# Substitutions in a helical minibinder against a RelE/ParE family toxin

The surface covered by this binder ran from the target's N-terminal tail, across a largely hydrophobic helix face, to a neighbouring loop and strands bearing charged side chains. The target was a type II toxin-antitoxin system RelE/ParE family toxin from Burkholderiales, possibly one domain of the full protein.

Target sequence: MSIPVNARVRAVPNFLACLLAARAFMEEQDTASAPSRFKKLQAEVVKARALLSFAPASGRPARFLDAKSGWGQFQSEQARQLARALGMPELRELVLARHVVLYAHSKQDVVLLSMRHERQLAYRLQ

Starting binder, 91 residues: DEEDEEDEEDEEDDEEDEKALAMLQKLFEKVEKAIEEKKKGKPKKKIIRILKKVKKTLRKFMGKKPYGPDVMEIMQKLLKLVDEMIEELEQ

Computed backbone of the complex, before any changes:
């Protein structure tokens, strides 16, 4: 009894940097609680990888791609350029408890690109 | 003018799809929990009850109105998985 693996999931270095930045932010807010909060985030990422491996289209279409501001349009173009470079036509967001994961995907591949805290307006895109 | 109507219709459809995706994420987590409970040796009856609740919720959402093709595909894949798991446990 197991969940099918329909897509390969990998992460680019920028996504890993976002995880480290999230840990640093948690430590800055409250050093005592940061290990527990980061462990929960890591568990959420593991669950996210399992879900996306099962069904790559499980995230919502990325909301910032519809931005009309100059900064938002710049972010949209950056993200679309990354997706084109990867050969992956769709950009989506997967919502976690306190974070949002940006990823590109095809039918058989998922690439985790970035992650932001829910209160941030922008992703780090290298 | 036509852009305004299309934008409003597309926005409402997008909201329903997003609600469905959020529900599917939660249901998938329940399926993962059912697998973990089986690994822990919990009774098959308890695991089947969890999976039947997931199936009931899926069928309720699928019966409301059509979702986008990506959402419908995920619902069908998850329903198939849940049905197969229940059948395996009942053997």
């Amino acid at each position: 009894m197991s969940i099918p693996v329909n897509a390969r999931v990998r992460a680019v270095p920028n996504f890993l940097a976002c995880l480290l930045a999230a840990r640093a932010f948690m430590e800055e807010q409250d050093t005592a609680s940061a290990p527990s909060r980061f462990k929960k985030l890591q568990a959420e990422v593991v669950k996210a990888r399992a879900l996306l491996s099962f069904a790559p289209a499980s995230g919502r279409p990325a909301r910032f791609l519809d931005a009309k501001s100059g900064w938002g349009q710049f972010q949209s173009e950056q993200a679309r350029q990354l997706a084109r470079a990867l050969g992956m036509p769709e950009l989506r967001e997967l919502v976690l408890a306190r974070h949002v994961v940006l990823y590109a995907h095809s039918k058989q591949d998922v690439v985790l690109l970035s992650m932001r805290h829910e209160r941030q307006l922008a992703y780090r895109l290298q | 003018d036509e852009e305004d109507e299309e934008d409003e219709e597309d926005e409402e459809d997008d909201e329903e799809d997003e609600k469905a995706l959020a529900m599917l994420q939660k249901l998938f987590e329940k399926v993962e929990k059912a697998i973990e409970e089986k690994k822990k040796g919990k009774p098959k009856k308890k695991i089947i009850r969890i999976l039947k609740k997931v199936k009931k919720t899926l069928r309720k959402f699928m019966g409301k109105k059509p979702y986008g093709p990506d959402v419908m595909e995920i619902m069908q894949k998850l329903l198939k998985l849940v049905d197969e798991m229940i059948e395996e446990l009942e053997q």

The binder met this surface with its first and third helices. All structures and effects on binding described here came from computational prediction, and none was measured. Each variant was built on the best design so far, the current lead, and compared with it.

## D17N and E29Y

The interaction made by the D17N and E29Y variant was predicted to gain strength over the starting design. Both positions lay in the binder's first helix, and neither acidic residue had made lasting contact with the target. N17 still made none, but Y29 rested against K47 and L51 on the target helix, and the binder's Q25 additionally reached target L94.

A tyrosine ring can cover both a leucine and the hydrocarbon stem of a lysine, so E29Y was the likelier contributor, although it was never tested alone. Both substitutions were carried forward in the new lead.

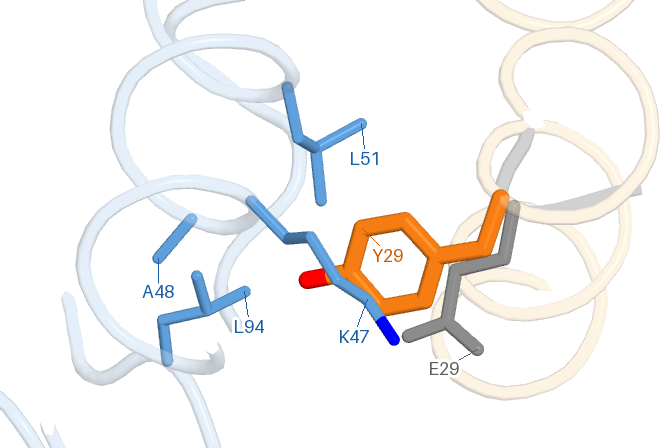
E29Y beside target K47, A48, L51 and L94, with the old side chain gray, the new one orange and target residues blue. These views use one predicted model apiece and draw its polar contacts as dashes; the text goes by what most predictions agree on, which may be fewer bonds.

## K38L and I74H

With K38L and I74H introduced, the model predicted much looser binding. In the first helix, L38 touched target M1 as the lysine had. In the third, H74 kept the isoleucine's contacts with target A55 and A57 and added a hydrogen bond to the A57 backbone.

Elsewhere, binder Q25 lost target L94 and binder I35 lost target M1. The new hydrogen bond evidently did not offset whatever the pair cost, and neither substitution was kept.

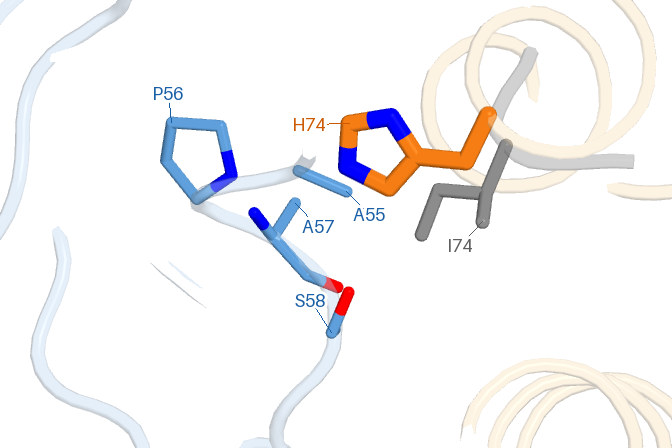
I74H beside target A55, P56, A57 and S58.

## E2Q and L21G

Following E2Q and L21G, the complex showed severely impaired binding in the prediction. Position 2, in the binder's N-terminal loop, stayed clear of the target with either side chain. L21, in the first helix, had leaned on S58 in the target loop, and glycine gave that up. Glycine also tends to destabilize helices, making L21G the more plausible culprit. The current lead stayed.

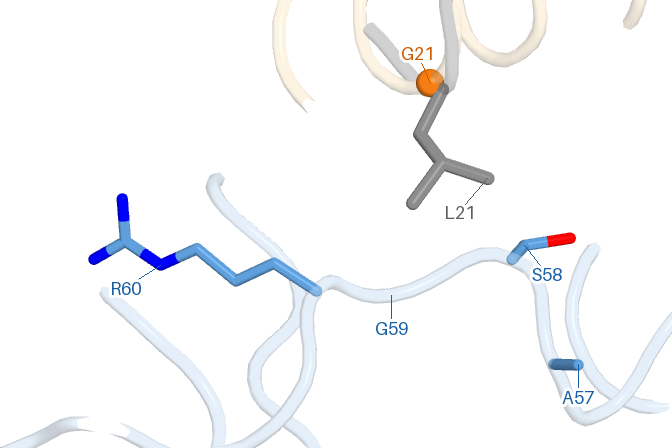
L21G beside target A57, S58, G59 and R60.

## K77A

The K77A variant was predicted to keep about the strength of the current lead. This third-helix lysine had lain against target F54, and alanine still touched the ring. The long chain and its charge therefore seemed dispensable, but removing them brought no gain and K77 was retained.

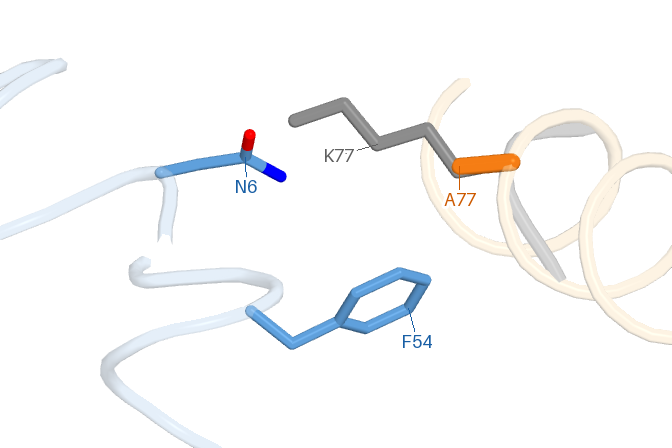
K77A near target N6 and F54.

## L21A and L78F

Introducing L21A with L78F gave far looser predicted binding. The binder's L21 had contacted target S58, and its third-helix L78 had contacted target F54. The model could not place this variant reliably, so its new contacts were unknown. Shrinking one leucine might have removed support, and enlarging the other might have caused crowding. Both were discarded.

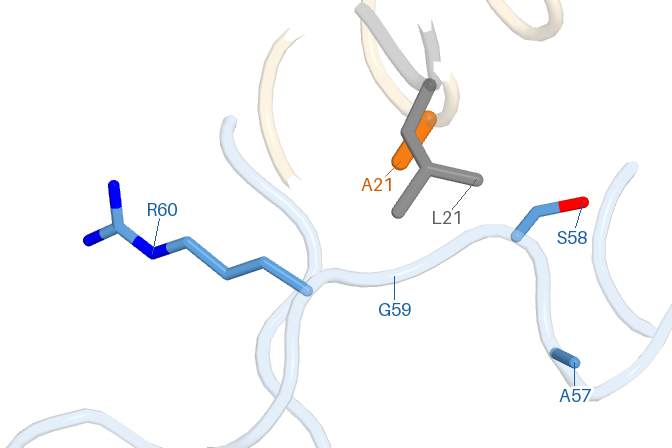
L21A near target A57, S58, G59 and R60, with the variant laid onto the earlier design's pose.

## L21Q and F28L

After L21Q and F28L, computed binding was badly impaired, and again no dependable binding arrangement emerged. In the current lead, first-helix F28 had spanned target I3, A50, L51 and F54, bridging the tail and the helix. Leucine offers less surface for such a patch, while glutamine put a polar group where L21 had met target S58. Either could have been responsible, and neither was kept.

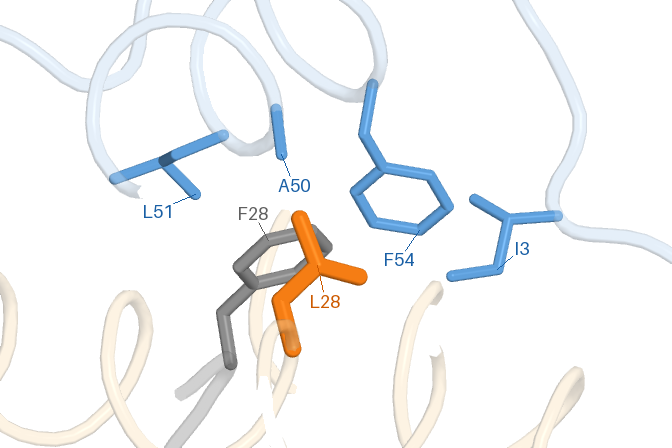
F28L beside target I3, A50, L51 and F54.

## L81I

The interaction made by the L81I variant held roughly its strength in the model. The third-helix leucine had touched target I3, P4 and F54. Isoleucine, equally large but branched nearer the backbone, kept P4 and F54 and missed I3. The binder's E32 also lost I3. Those contacts appeared expendable, but without a gain the substitution was not adopted.

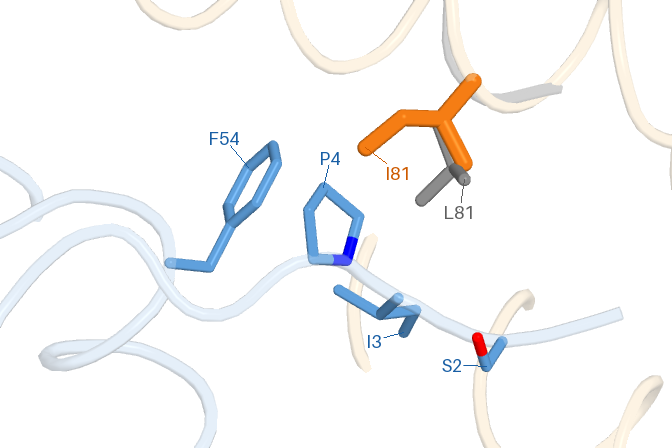
L81I beside target S2, I3, P4 and F54.

## I35V and K77A

With I35V and K77A together, predicted binding stayed steady. In the first helix, valine preserved the isoleucine's contacts with target M1 and I3, so a smaller hydrophobic group apparently sufficed. A77 now only grazed target F54, further suggesting that little depended on that lysine. The lead was unchanged.

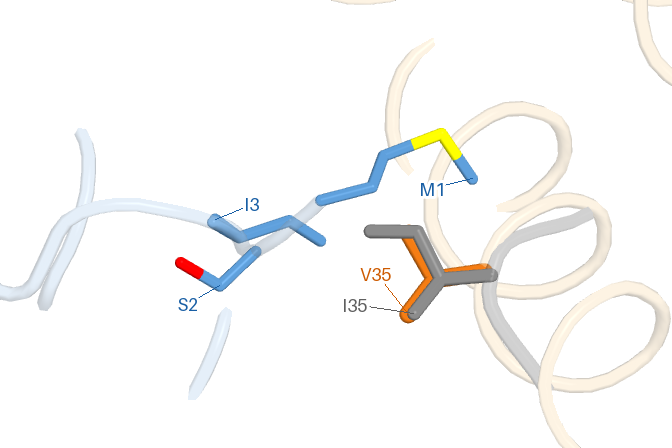
I35V beside target M1, S2 and I3.

## L21A

Following L21A alone, the complex showed greatly impaired predicted binding. Alanine scarcely reached target S58, where leucine had rested, and binder Q25 lost its contact with target L94.

This isolated position 21: shortening it was enough for a large loss, without L78F. Since alanine suits helices, the likely problem was missing hydrophobic bulk against the target loop. That reading also fitted the variants with glycine, which has no side chain, and glutamine, which is long but polar. L21 stayed.

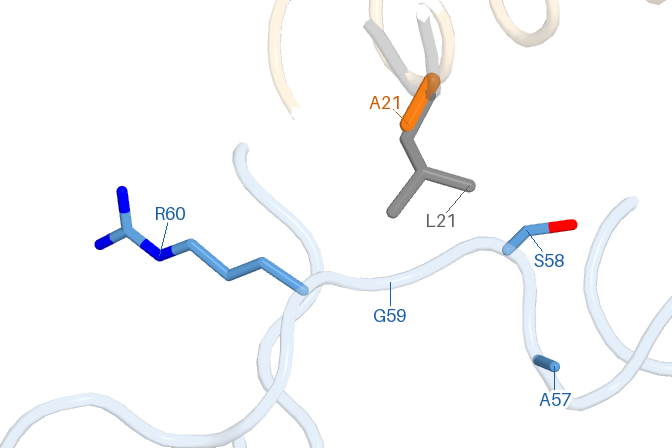
L21A beside target A57, S58, G59 and R60.

## K38L

The K38L variant was expected to bind about as strongly as the current lead. Leucine took over the lysine's contact with target M1, while binder I35 lost its own. It was not adopted.

Because K38L was tolerated alone, the earlier large loss pointed to I74H, or to the combination. Histidine's polar ring may have suited the target's alanines poorly.

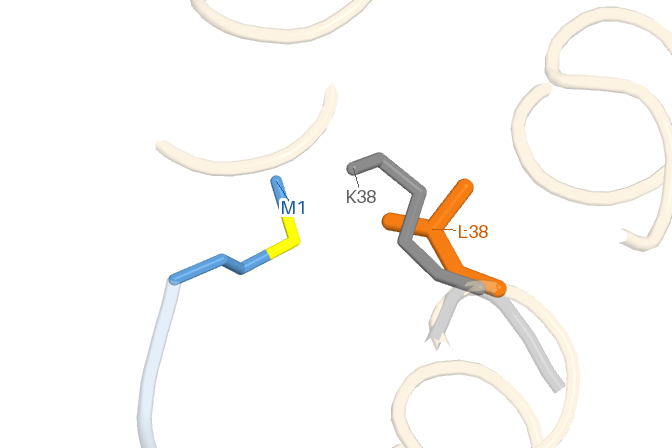
K38L beside target M1.

## L78V and L89I

Introducing L78V and L89I left modelled binding essentially steady. Both sat in the third helix. V78 still met target F54, whereas I89 no longer held the leucine's contact with target M1, and binder L81 lost target P4. A smaller aliphatic residue thus seemed adequate beside F54, and the contact from position 89 looked optional. Neither substitution was carried forward.

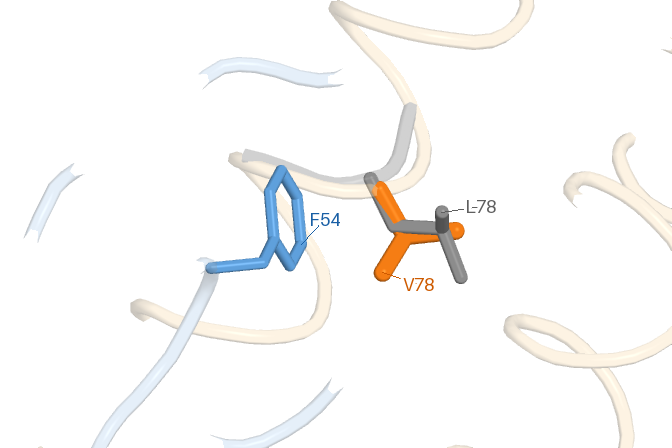
L78V beside target F54.

## E18T and Q25N

Following E18T and Q25N, both in the first helix, the complex showed impaired binding in the model. T18 still touched target R60 but could not make the glutamate's salt bridge to target R63.

Q25 had contacted target L51 and L94 and hydrogen-bonded to the backbone of V95, in a strand. Asparagine, one methylene shorter, kept L51, lost L94 and bonded to the target's S58 backbone instead. The lost charge or the shorter reach could each explain the decline, and both original residues stayed.

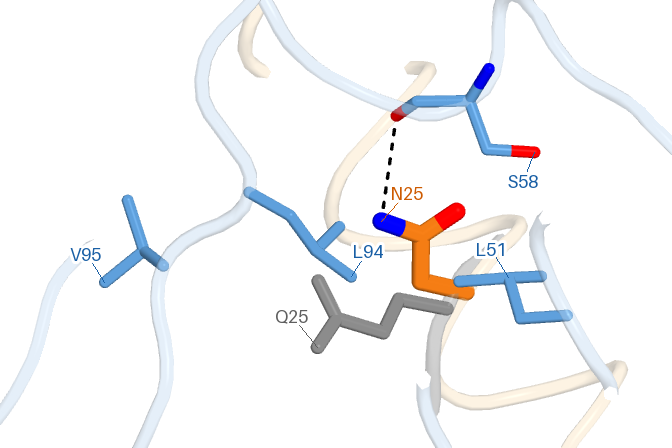
Q25N among target L51, S58, L94 and V95.

## E2I

The E2I variant kept approximately the predicted strength of the current lead. Neither glutamate nor isoleucine at this binder loop position engaged the target, and the substitution was not kept. That indifference supported blaming L21G for the earlier loss with E2Q.

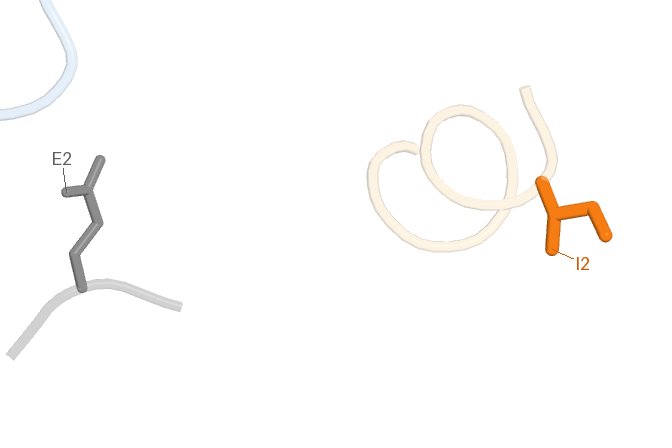
E2I, with the old binder laid onto the new pose and no target residue close enough to be drawn.

## I35K and I74Y

With I35K and I74Y, the prediction was looser binding. K35 gave up the isoleucine's hydrophobic contacts with target M1 and I3. Y74 kept target A55 and A57, added P56 and hydrogen-bonded to the A57 backbone.

The binder also shifted. Its K77 reached target P4 and hydrogen-bonded to N6, but its E18 left target R60, and its Q25 lost both L94 and the bond to V95. The tyrosine's bulk or the lost grip on the tail might have caused the movement. As with histidine, a ring at position 74 gained a hydrogen bond in a variant that fared worse overall. The pair was dropped.

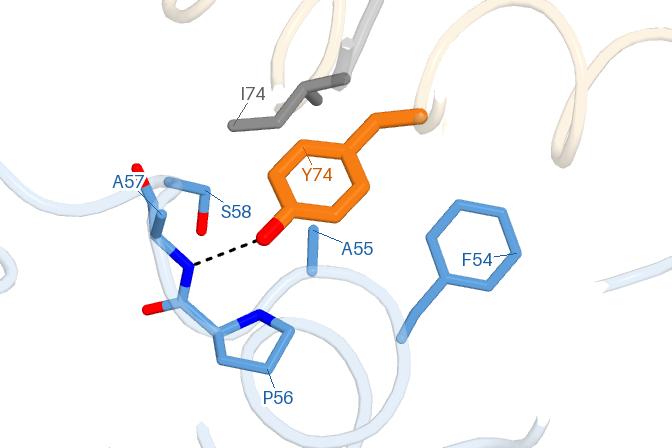
I74Y beside target F54, A55, P56, A57 and S58.

## D70L and L78K

After D70L and L78K, predicted binding was severely impaired, with no trustworthy placement from which to read contacts. In the current lead's third helix, D70 had touched target A57 and formed a salt bridge with R92, while L78 had lain against target F54. The pair removed a charge partner from the arginine and put a charge beside an aromatic ring. Both were plausible liabilities, neither was isolated, and the lead stayed.

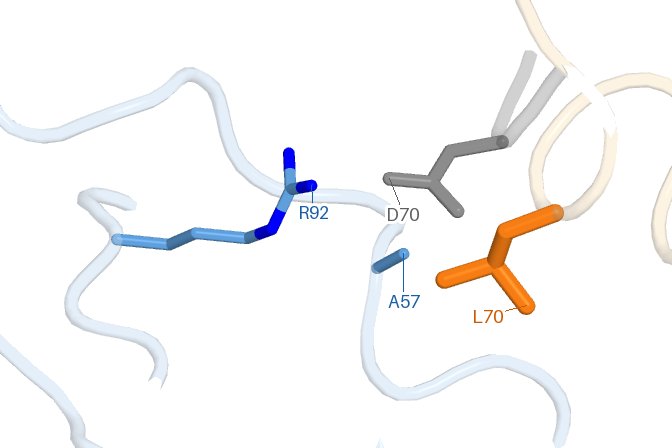
D70L near target A57 and R92, with the variant laid onto the earlier design's pose.

## E88V

The E88V variant was computed to keep about the strength of the current lead. Near the end of the third helix, glutamate had touched target M1. Valine did not, and binder I35 lost M1 too. Contacts with this terminal methionine again seemed individually unimportant. E88 was retained.

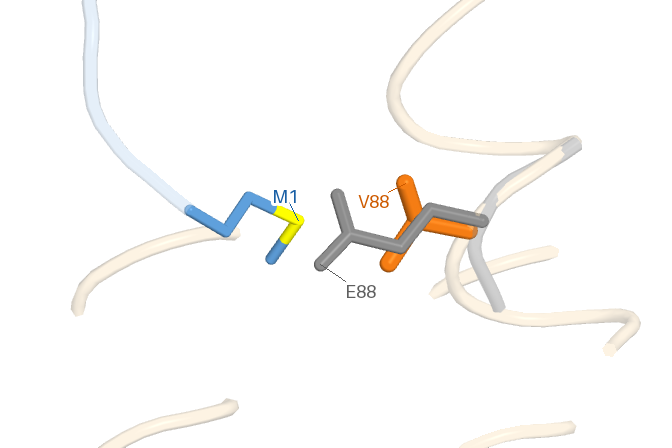
E88V near target M1.

## E32M

Introducing E32M gave tighter predicted binding. The first-helix glutamate had touched target I3, whereas methionine lay against K47 and A50 on the target helix. Its flexible, nonpolar chain probably suited the alanine and the lysine's stem, extending the hydrophobic coverage beside binder F28 and Y29. As the only substitution here, E32M could take the credit, and this variant became the current lead.

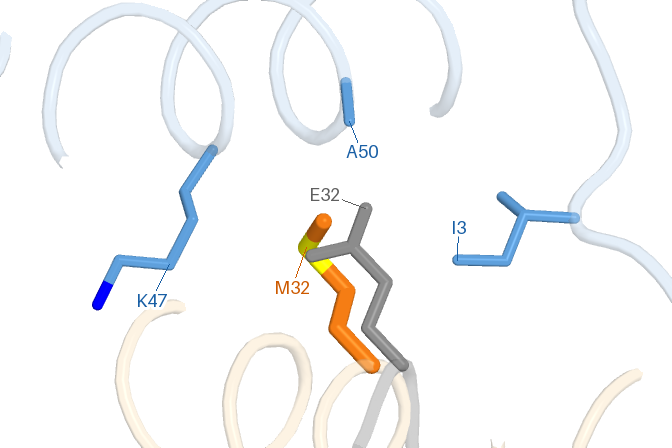
E32M beside target I3, K47 and A50.

## E12R and M85L

Following E12R and M85L, the complex showed essentially unchanged predicted binding. Position 12, in the first helix, stayed off the target with either charge. In the third helix, L85 preserved the methionine's contact with target M1. Binder M32 and L81 both picked up target I3, but these extra contacts brought no clear benefit, and neither substitution was kept.

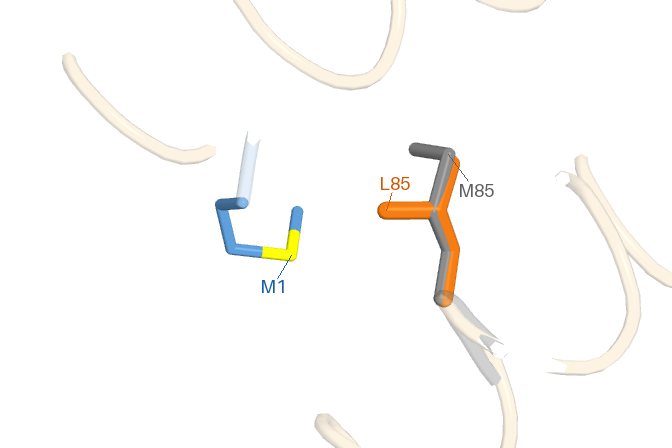
M85L beside target M1.

## The resulting design

The best design overall carried D17N, E29Y and E32M. It was predicted to bind better than the starting design, with a confidently modelled interface.

Final binder: DEEDEEDEEDEEDDEENEKALAMLQKLFYKVMKAIEEKKKGKPKKKIIRILKKVKKTLRKFMGKKPYGPDVMEIMQKLLKLVDEMIEELEQ

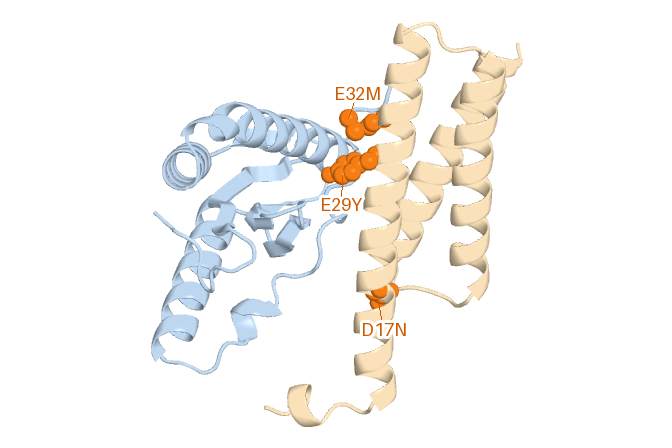
The whole final complex, with the target pale blue, the binder pale orange and side chains that differ from the start shown as orange spheres.

## What this target wanted from a binder

The predictions favored broad hydrophobic coverage of the target helix at K47, A50, L51 and F54. Binder F28 lay at the centre, with methionine at 32 and, on less direct evidence, tyrosine at 29 extending the patch. The clearest requirement was leucine-like bulk at binder position 21, against target S58.

Around that core, the predictions favored keeping Q25 for its reach to the target's V95 backbone, D70 opposite target R92, and aliphatic side chains at 35, 74 and 78. E18 also looked worth keeping, although its salt bridge to target R63 was absent from the final model. These preferences, like that for F28, rested on paired substitutions. Binder positions 38, 77, 81, 85, 88 and 89 tolerated the replacements tried.

The main thing to avoid was a small or polar residue at 21. Rings at 74 and lysines at 35 or 78 were also suspect, and an added hydrogen bond or contact did not by itself mean better predicted binding.